Let's begin with a phenylalanine. It sits on a helix of the target, one turn along from a tyrosine, and a large flat ring like that is something a binder can use. The target is a RES domain-containing protein from Bacteroidota, and the binder is a nanobody. Everything here, shapes and rankings alike, is computed, and nothing has been tested at the bench.

The target reads: MVYRLVNAPYREDISGFGAFLFGGRWNSKGVYALYTFEHISLAALEIVVNFDRGLYSLRMNYYLLTIEVPESPGVQVQPAILKDKWVEDMEYTQFMGDQFLLHRSHLMMRVPSAIIPEESDVLLNPQHPDFKKVKITASRPYGLDNRYLDSGL

The starting nanobody reads: QVQLQESGGGLVQAGSSLRLACAATGSTENILLMGWYRQAPGKQRGMVAIIAVNGGTGYADSVKGRFTISRDNAKNTVYLQMNSLKPEDTATYYCHALEAGTGGTPSANNNYWGQGTQVTVSS

Structure prediction before any mutation:
């Protein structure tokens, strides 16, 4: 099982179209990718850490997706094979992810989290033949804004 | 299984050139990336250059403009042309291949390493 936090309008969308339109850390614009996480807490943390630009109201409308991924060949990207300071080099990480996504030989690529390097983000390839077996098994509202968004003491 | 064999290392003077080769054998059809990494004594292994199946390349900042990675798909061989060598390029150079995992486990070992070839650059 892997997990994804999305805004309410996209609570049933696993197409990777958002990443196709805007790009992500591990994909260039025009490349489909579905970003998931191995832990719910990691998914929440990555939203909170990256949400410092005035998107506060959108966090109140998050849905937690639980996604079932079929057994399929995968790729593990170890920290040791990444260039120094890879977190700061988006062109590099997009190059790495595009090789996996455009090659289409593998459904899943596990990459180090930019925030907790000992944990993994899980990229799914919507263009892989086995992606048709990827399905949402649960979708529920998730209250993100009431936990750690107010740092007032 | 993928087996990687490096060659072309040696002792050279600063400003010289060397060409490293890495031949891949075994089950090579699922290789996504190949690359060169280096480790000097007392340092961590670091990325030098990588090449994708489609020919795209990436380089460490310290070698851009001096090193060129290339691939001969017919021979399953990747080359590193190292020009304008400096003493700080002295290291053991390792070939790496990133391959798909096997079977039903998503975490299968998909990283293969050569045994390394020594490059020593004297001033």
């Amino acid at each position: 099982m892997v997990y994804r936090l999305v805004n309410a309008p996209y609570r049933e969308d696993i197409s990777g179209f958002g990443a196709f339109l805007f790009g992500g850390r591990w994909n260039s614009k025009g490349v489909y990718a579905l970003y998931t996480f191995e832990h719910i807490s990691l998914a929440a943390l990555e939203i909170v850490v990256n949400f410092d630009r005035g998107l506060y109201s959108l966090r109140m409308n998050y849905y937690l997706l639980t996604i079932e991924v079929p057994e399929s060949p995968g790729v593990q990207v170890q920290p040791a094979i990444l260039k120094d300071k890879w977190v700061e080099d988006m062109e590099y990480t997009q190059f790495m992810g595009d090789q996996f996504l455009l090659h289409r030989s593998h459904l899943m690529m596990r990459v180090p989290s930019a925030i907790i390097p000992e944990e993994s983000d899980v990229l799914l390839n919507p263009q892989h033949p086995d992606f048709k077996k990827v399905k949402i098994t649960a979708s529920r509202p998730y209250g993100l804004d009431n936990r750690y968004l107010d740092s007032g003491l | 299984q993928v087996q990687l064999q490096e060659s072309g290392g040696g002792l050279v003077q600063a400003g010289s050139s060397l060409r490293l080769a890495c031949a891949a054998t075994g089950s090579t059809e699922n290789i996504l990336l190949m690359g060169w990494y280096r480790q000097a004594p007392g340092k961590q292994r670091g990325m030098v250059a990588i090449i994708a199946v489609n020919g795209g390349t990436g380089y460490a900042d310290s070698v851009k403009g001096r090193f060129t990675i290339s691939r001969d798909n017919a021979k399953n061989t990747v080359y590193l042309q190292m020009n304008s060598l400096k003493p700080e390029d002295t290291a053991t150079y390792y070939c790496h291949a990133l391959e798909a995992g096997t079977g039903g486990t998503p975490s299968a070992n998909n990283n293969y390493w050569g045994q390394g070839t020594q490059v020593t650059v004297s001033s």

Residues are counted straight along each chain, not by an antibody scheme. Our phenylalanine is target F95, with Y92 and E91 just before it. Nearby are Q99, H103 and H106, and alongside runs a strand, V75 to V77. The starting nanobody is the first parent sequence, and the model cannot settle on how it docks, so it has no contacts we can trust.

The first candidate carries T105->Y/N111->L, two mutations in CDR3. It scores below the parent, which stays. Both swap a polar side chain for a larger one, aromatic at 105 and greasy at 111. Neither the old residues nor the new ones have a reliable position against the target, so the contacts cannot tell us why.

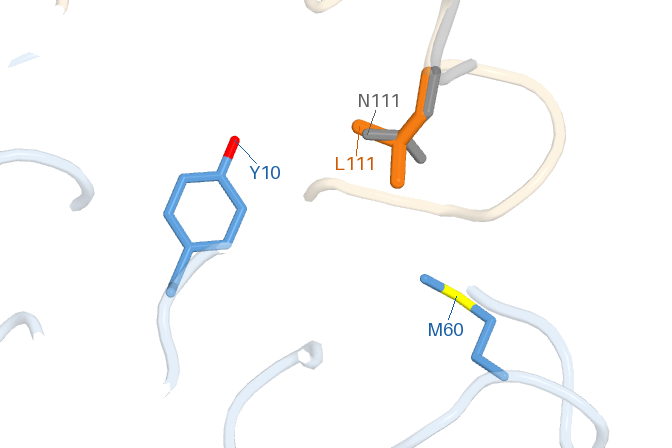
Close-up of N111->L, with the old binder laid onto the new pose: the old side chain is gray, the new one orange, and target residues Y10 and M60 blue. The close-ups each come from a single predicted structure, whose polar contacts are dashed; the text follows the consensus of the predictions, so the two can differ.

Next come G58->F in CDR2 and A100->G in CDR3. This candidate is far more likely to bind, by the model, and becomes the parent sequence. G58 had no side chain to offer. F58 lies against target E91, Y92 and F95, while G100 grazes G74, V75 and H106. An aromatic ring probably suits this aromatic patch, though the two mutations arrive together and we can't divide the credit.

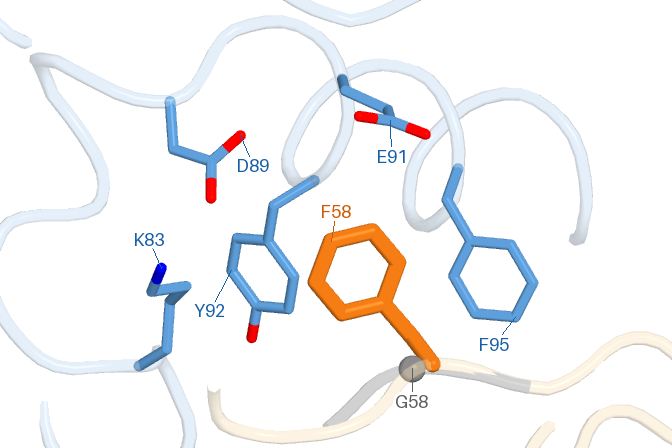
Close-up of G58->F with target residues K83, D89, E91, Y92 and F95.

Now L98->S/G100->D, both in CDR3. Predicted affinity decreases sharply, and the parent is kept. In the parent, L98 nestles against target V75 and I81, and G100 brushes G74, V75 and H106. With S98 and D100 the model loses its grip on the docking altogether. A small polar serine is likely a poor replacement for leucine beside two greasy residues, but the aspartate may share the blame.

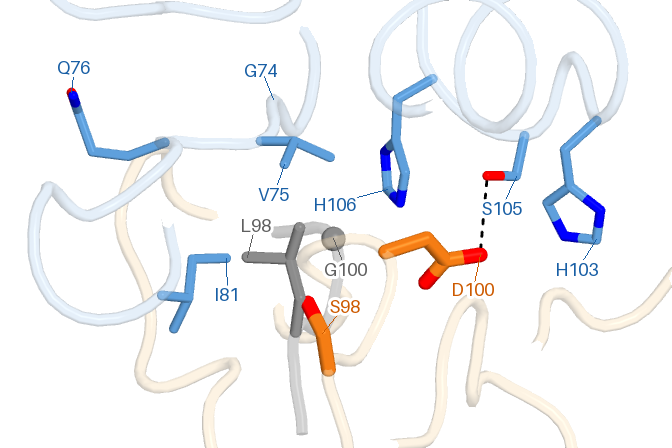
Close-up of G100->D and L98->S with target residues G74, V75, Q76, I81, H103, S105 and H106.

I50->L/G100->A pairs a CDR2 mutation with a CDR3 one. The candidate scores below the parent, so nothing carries forward. L50 still rests on target F95, as I50 did. A100 now leans on H106 and gives up its light touches on G74 and V75. These are small shifts, and they don't really account for the drop.

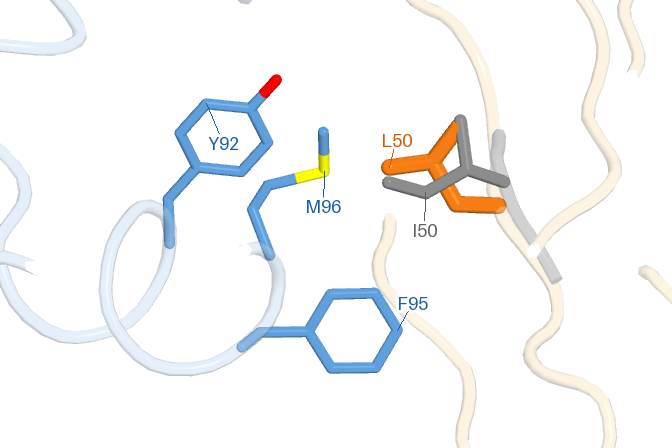
Close-up of I50->L with target residues Y92, F95 and M96.

Back in CDR3, we try L98->F/T102->N. It is less likely to bind, by the model, and the parent holds. F98 keeps both of the leucine's partners, V75 and I81. T102 skimmed target P73, whereas N102 skims H106. Perhaps the bulkier ring fits less comfortably, but the contact list alone doesn't show it.

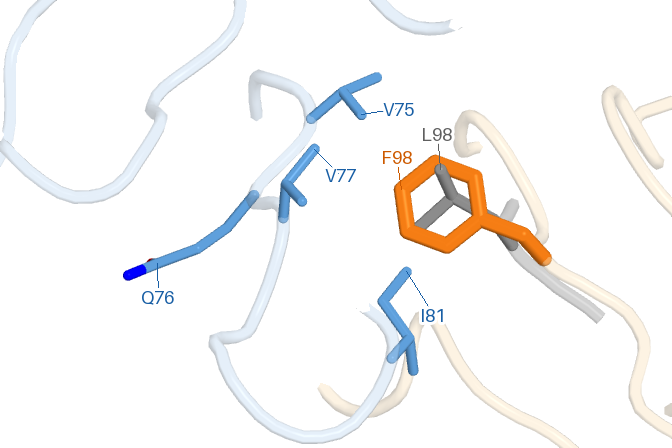
Close-up of L98->F with target residues V75, Q76, V77 and I81.

The next candidate has I50->W in CDR2 and L98->M in CDR3. Predicted affinity falls a long way, and we stay with the parent. I50 had been sitting on F95, and L98 on V75 and I81. Neither W50 nor M98 has a dependable position, because the docking itself is no longer settled. Tryptophan is much larger than isoleucine, so crowding is a fair guess, with the methionine's part unknown.

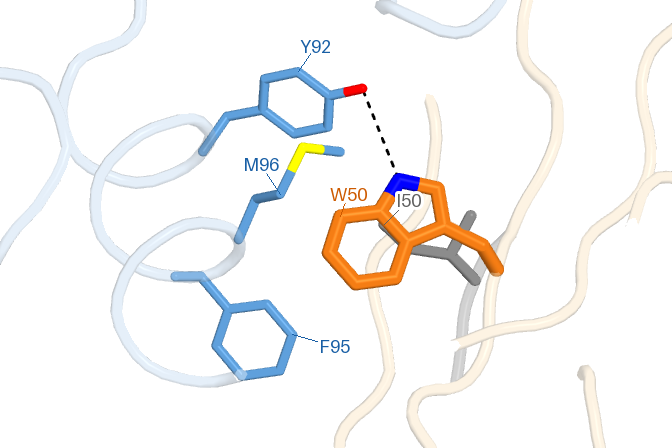
Close-up of I50->W with target residues Y92, F95 and M96.

A52->G/G104->T touches CDR2 and CDR3. This one scores above the parent and replaces it. Oddly, the contacts get thinner at 52: A52 rested on target Q99, while G52 only grazes F95 and Q99. At 104, the glycine had no lasting contact and the threonine just brushes E71. Losing a methyl group may ease the fit near the helix, but the contacts don't prove it.

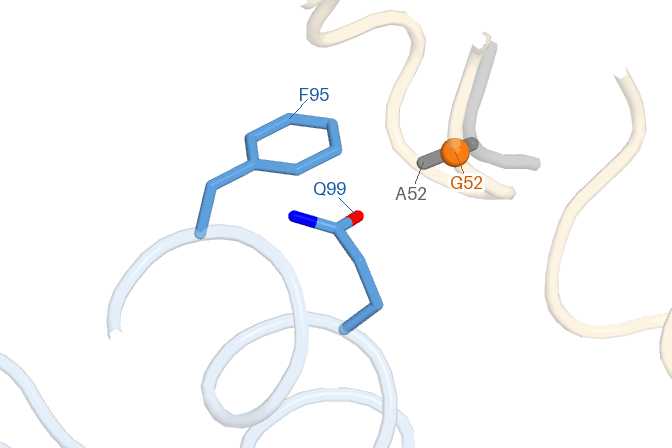
Close-up of A52->G with target residues F95 and Q99.

Now F58->R in CDR2 with N111->Y in CDR3. The candidate scores below the parent, which remains. R58 still lies along Y92 and F95 but no longer against E91. Y111 does well on paper: its side chain hydrogen-bonds to the backbone of Q76, as N111's did, and to that of Q78, and it also covers Q78 and I81. Binder D61 even forms a salt bridge with target K83. Against that, H96 loses I81 and L98 loses V75. Perhaps the new polar contacts don't repay the lost greasy ones.

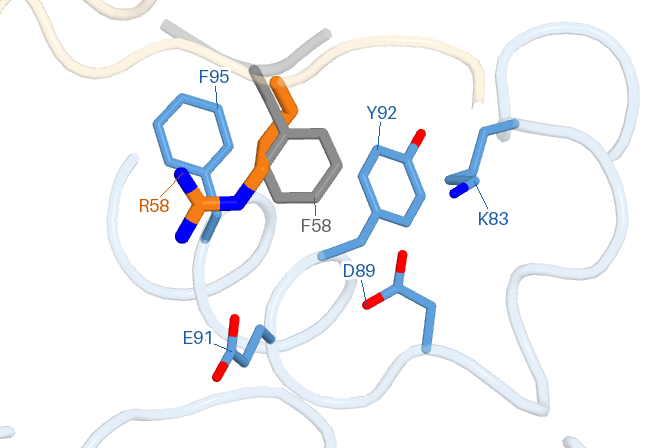
Close-up of F58->R with target residues K83, D89, E91, Y92 and F95.

N54->L/N111->D again pairs CDR2 with CDR3. It is more likely to bind, by the model, and becomes the new parent sequence. N54 merely brushed Q99. L54 covers Q99, L102 and H103, and its backbone hydrogen-bonds to Q99. Meanwhile D111 gives up the side-chain bond to the Q76 backbone and only skims Q78 and I81. Elsewhere N30 gains H106 and L33 lets go of Q99. The larger greasy surface at 54 is the likelier source of the gain, though no candidate separates the pair.

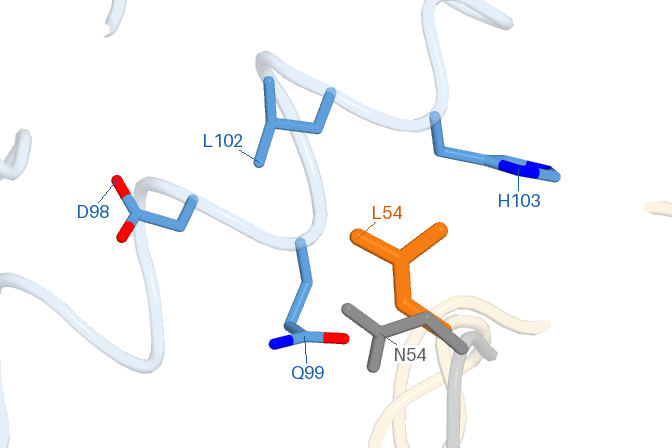
Close-up of N54->L with target residues D98, Q99, L102 and H103.

Next, I50->L/G100->R. Predicted affinity decreases heavily, and the parent stands. The whole pose shifts: L50 no longer holds F95, and R100 finds no stable partner. N30 loses H106, L32 loses V75, and L54 loses its backbone bond to Q99. A long, charged arginine probably can't be accommodated where glycine had no side chain. L50 kept F95 in its earlier pairing, which adds to the suspicion without settling it.

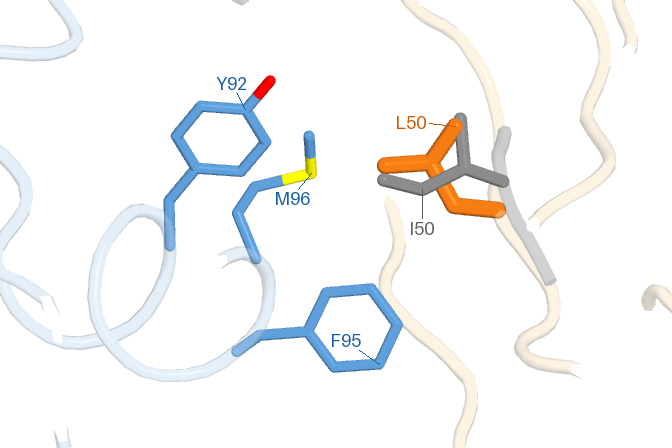
Close-up of I50->L with target residues Y92, F95 and M96.

G103->S/A108->L stays within CDR3. The score is practically unchanged, and the parent is retained. G103 only skimmed P73, while S103 hydrogen-bonds to E71 and pairs backbone to backbone with G74. A108 had covered G74, V75 and Q76 and paired with the Q76 backbone; L108 just grazes Q78. T104 picks up bonds to the backbones of P70 and S72, while G101 loses its backbone bond to H106. Gains and losses may simply cancel.

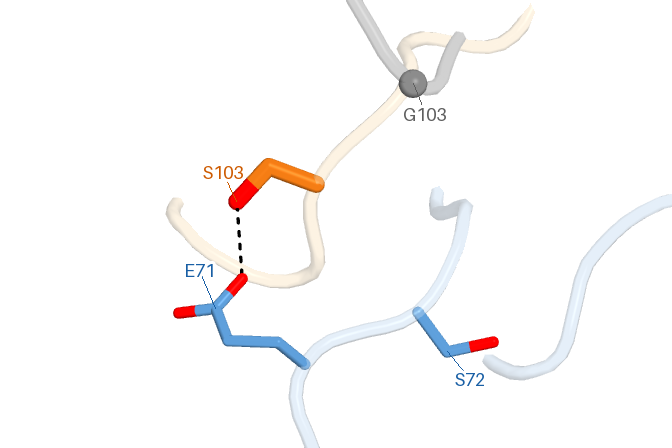
Close-up of G103->S, with the old binder laid onto the new pose and target residues E71 and S72.

In CDR2, we take G52->A/F58->L. This candidate is far less likely to bind, by the model, so the parent continues. A52 settles on Q99, and L58 keeps Y92 and F95 but not E91. Around them, L54 loses both its packing on Q99 and its backbone bond there, and N30 comes away from H106. The extra methyl at 52 may disturb the neighboring L54, but the loss of the ring at 58 could matter as much.

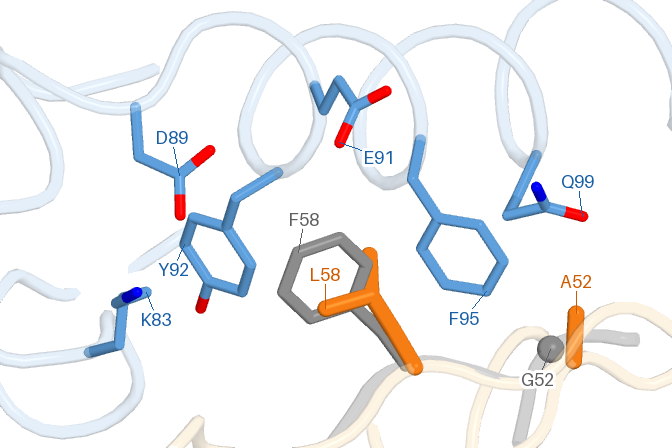
Close-up of F58->L and G52->A with target residues K83, D89, E91, Y92, F95 and Q99.

L32->P/L54->I changes CDR1 and CDR2. It scores below the parent, and the parent stays. L32 sat against V75 and H103; P32 turns to F100 and H106. I54 still covers Q99, L102 and H103, but its backbone bond to Q99 is gone. T104 and P106 gain contacts with V69 and V75, while N30 loses H106 and L98 loses I81. Proline is rigid and may reshape CDR1, though the pairing leaves that open.

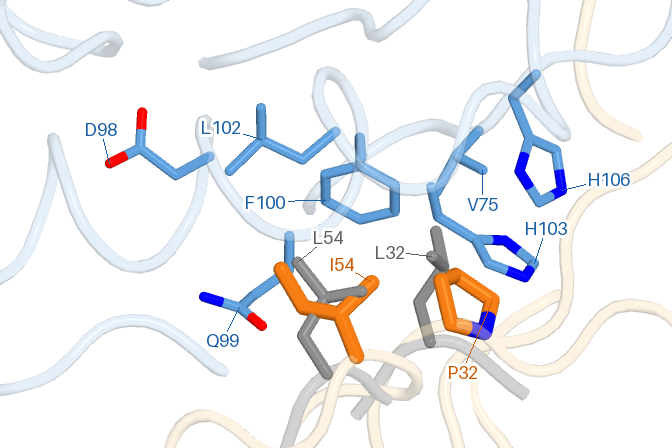
Close-up of L54->I and L32->P with target residues V75, D98, Q99, F100, L102, H103 and H106.

Then G55->T/F58->I, both in CDR2. Predicted affinity decreases, and we keep the parent. The backbone bond to Q99 moves from L54 to T55, and L54 also gives up its packing on Q99. I58 keeps Y92 and F95 but misses E91, and V53 leaves H103. Isoleucine has no aromatic ring to offer Y92 and F95, which may be part of the cost.

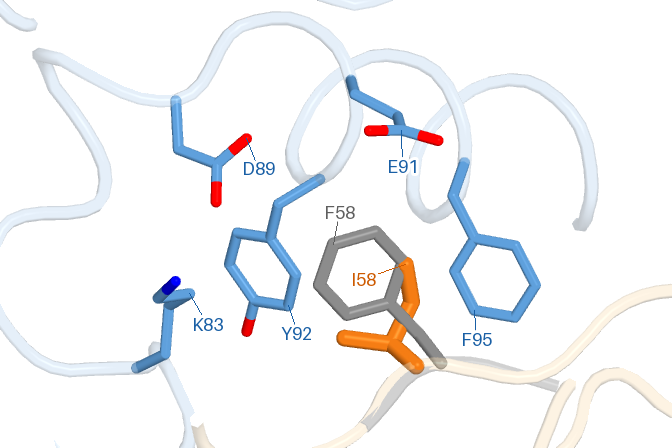
Close-up of F58->I with target residues K83, D89, E91, Y92 and F95.

T57->S in CDR2 joins G101->K in CDR3. Predicted affinity hardly moves, and the parent is kept. S57 grazes F95 just as T57 did. K101 keeps its backbone pairing with G74 but drops the backbone bond to H106. L32 loses V75 and H103, while P106 reaches target R110 and N110 reaches V75. Why this balances out, the contacts don't say.

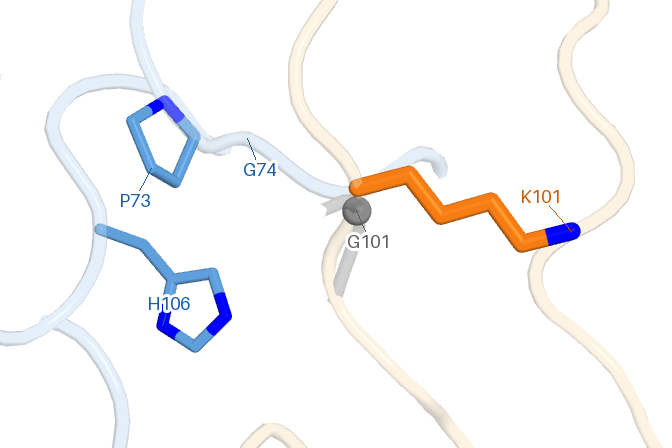
Close-up of G101->K with target residues P73, G74 and H106.

And L54->M/T57->P, in CDR2. It comes out level with the parent, which is not replaced. M54 reproduces everything L54 did: the cover over Q99, L102 and H103, and the backbone bond to Q99. P57 still only brushes F95. Methionine is also long and greasy, so it is plausible that it serves equally well here.

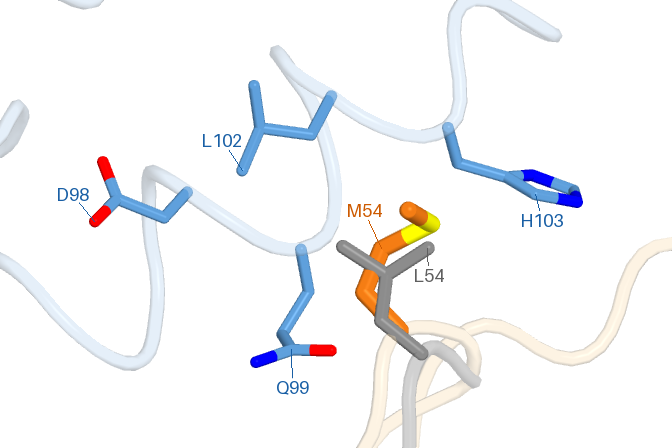
Close-up of L54->M with target residues D98, Q99, L102 and H103.

So the overall best is the parent set by N54->L/N111->D. Relative to the starting nanobody it carries G58->F, A100->G, A52->G, G104->T, N54->L and N111->D, and it is predicted to bind far better than that start.

The best design reads: QVQLQESGGGLVQAGSSLRLACAATGSTENILLMGWYRQAPGKQRGMVAIIGVLGGTFYADSVKGRFTISRDNAKNTVYLQMNSLKPEDTATYYCHALEGGTGTTPSANNDYWGQGTQVTVSS

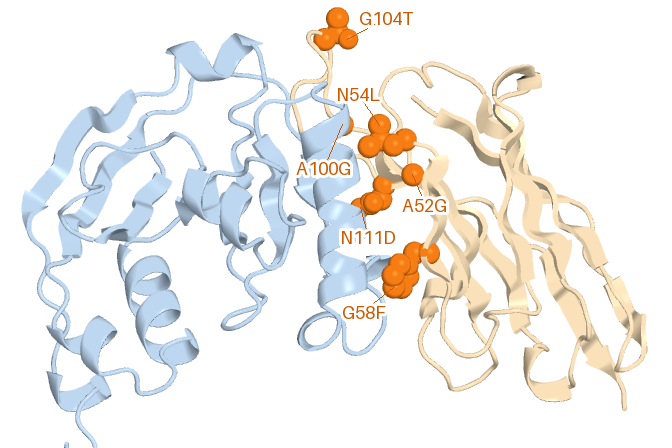
The whole final complex, with the target in pale blue, the binder in pale orange, and the side chains that differ from the start as orange spheres.

What does this target want from a binder? The predictions favor a greasy surface with an aromatic ring in the right place. At 58 that means phenylalanine, over E91, Y92 and F95; arginine, leucine and isoleucine all keep Y92 and F95, yet all come with lower scores. At 54 they favor a long, greasy side chain, leucine or methionine, over Q99, L102 and H103. At 50 isoleucine on F95 is preferred, and at 98 leucine against V75 and I81, since every substitute tried at either position scores lower. L32, on V75 and H103, also looks worth keeping.

Small matters too. Glycine is favored at 52 and at 100, and charge at 100 is best avoided, as both candidates that put it there fall far. Positions 57, 101, 103 and 108 look more forgiving, while 111 remains unclear. One doubt covers all of this: the mutations always came in pairs, so each lesson is a lean, not a proof.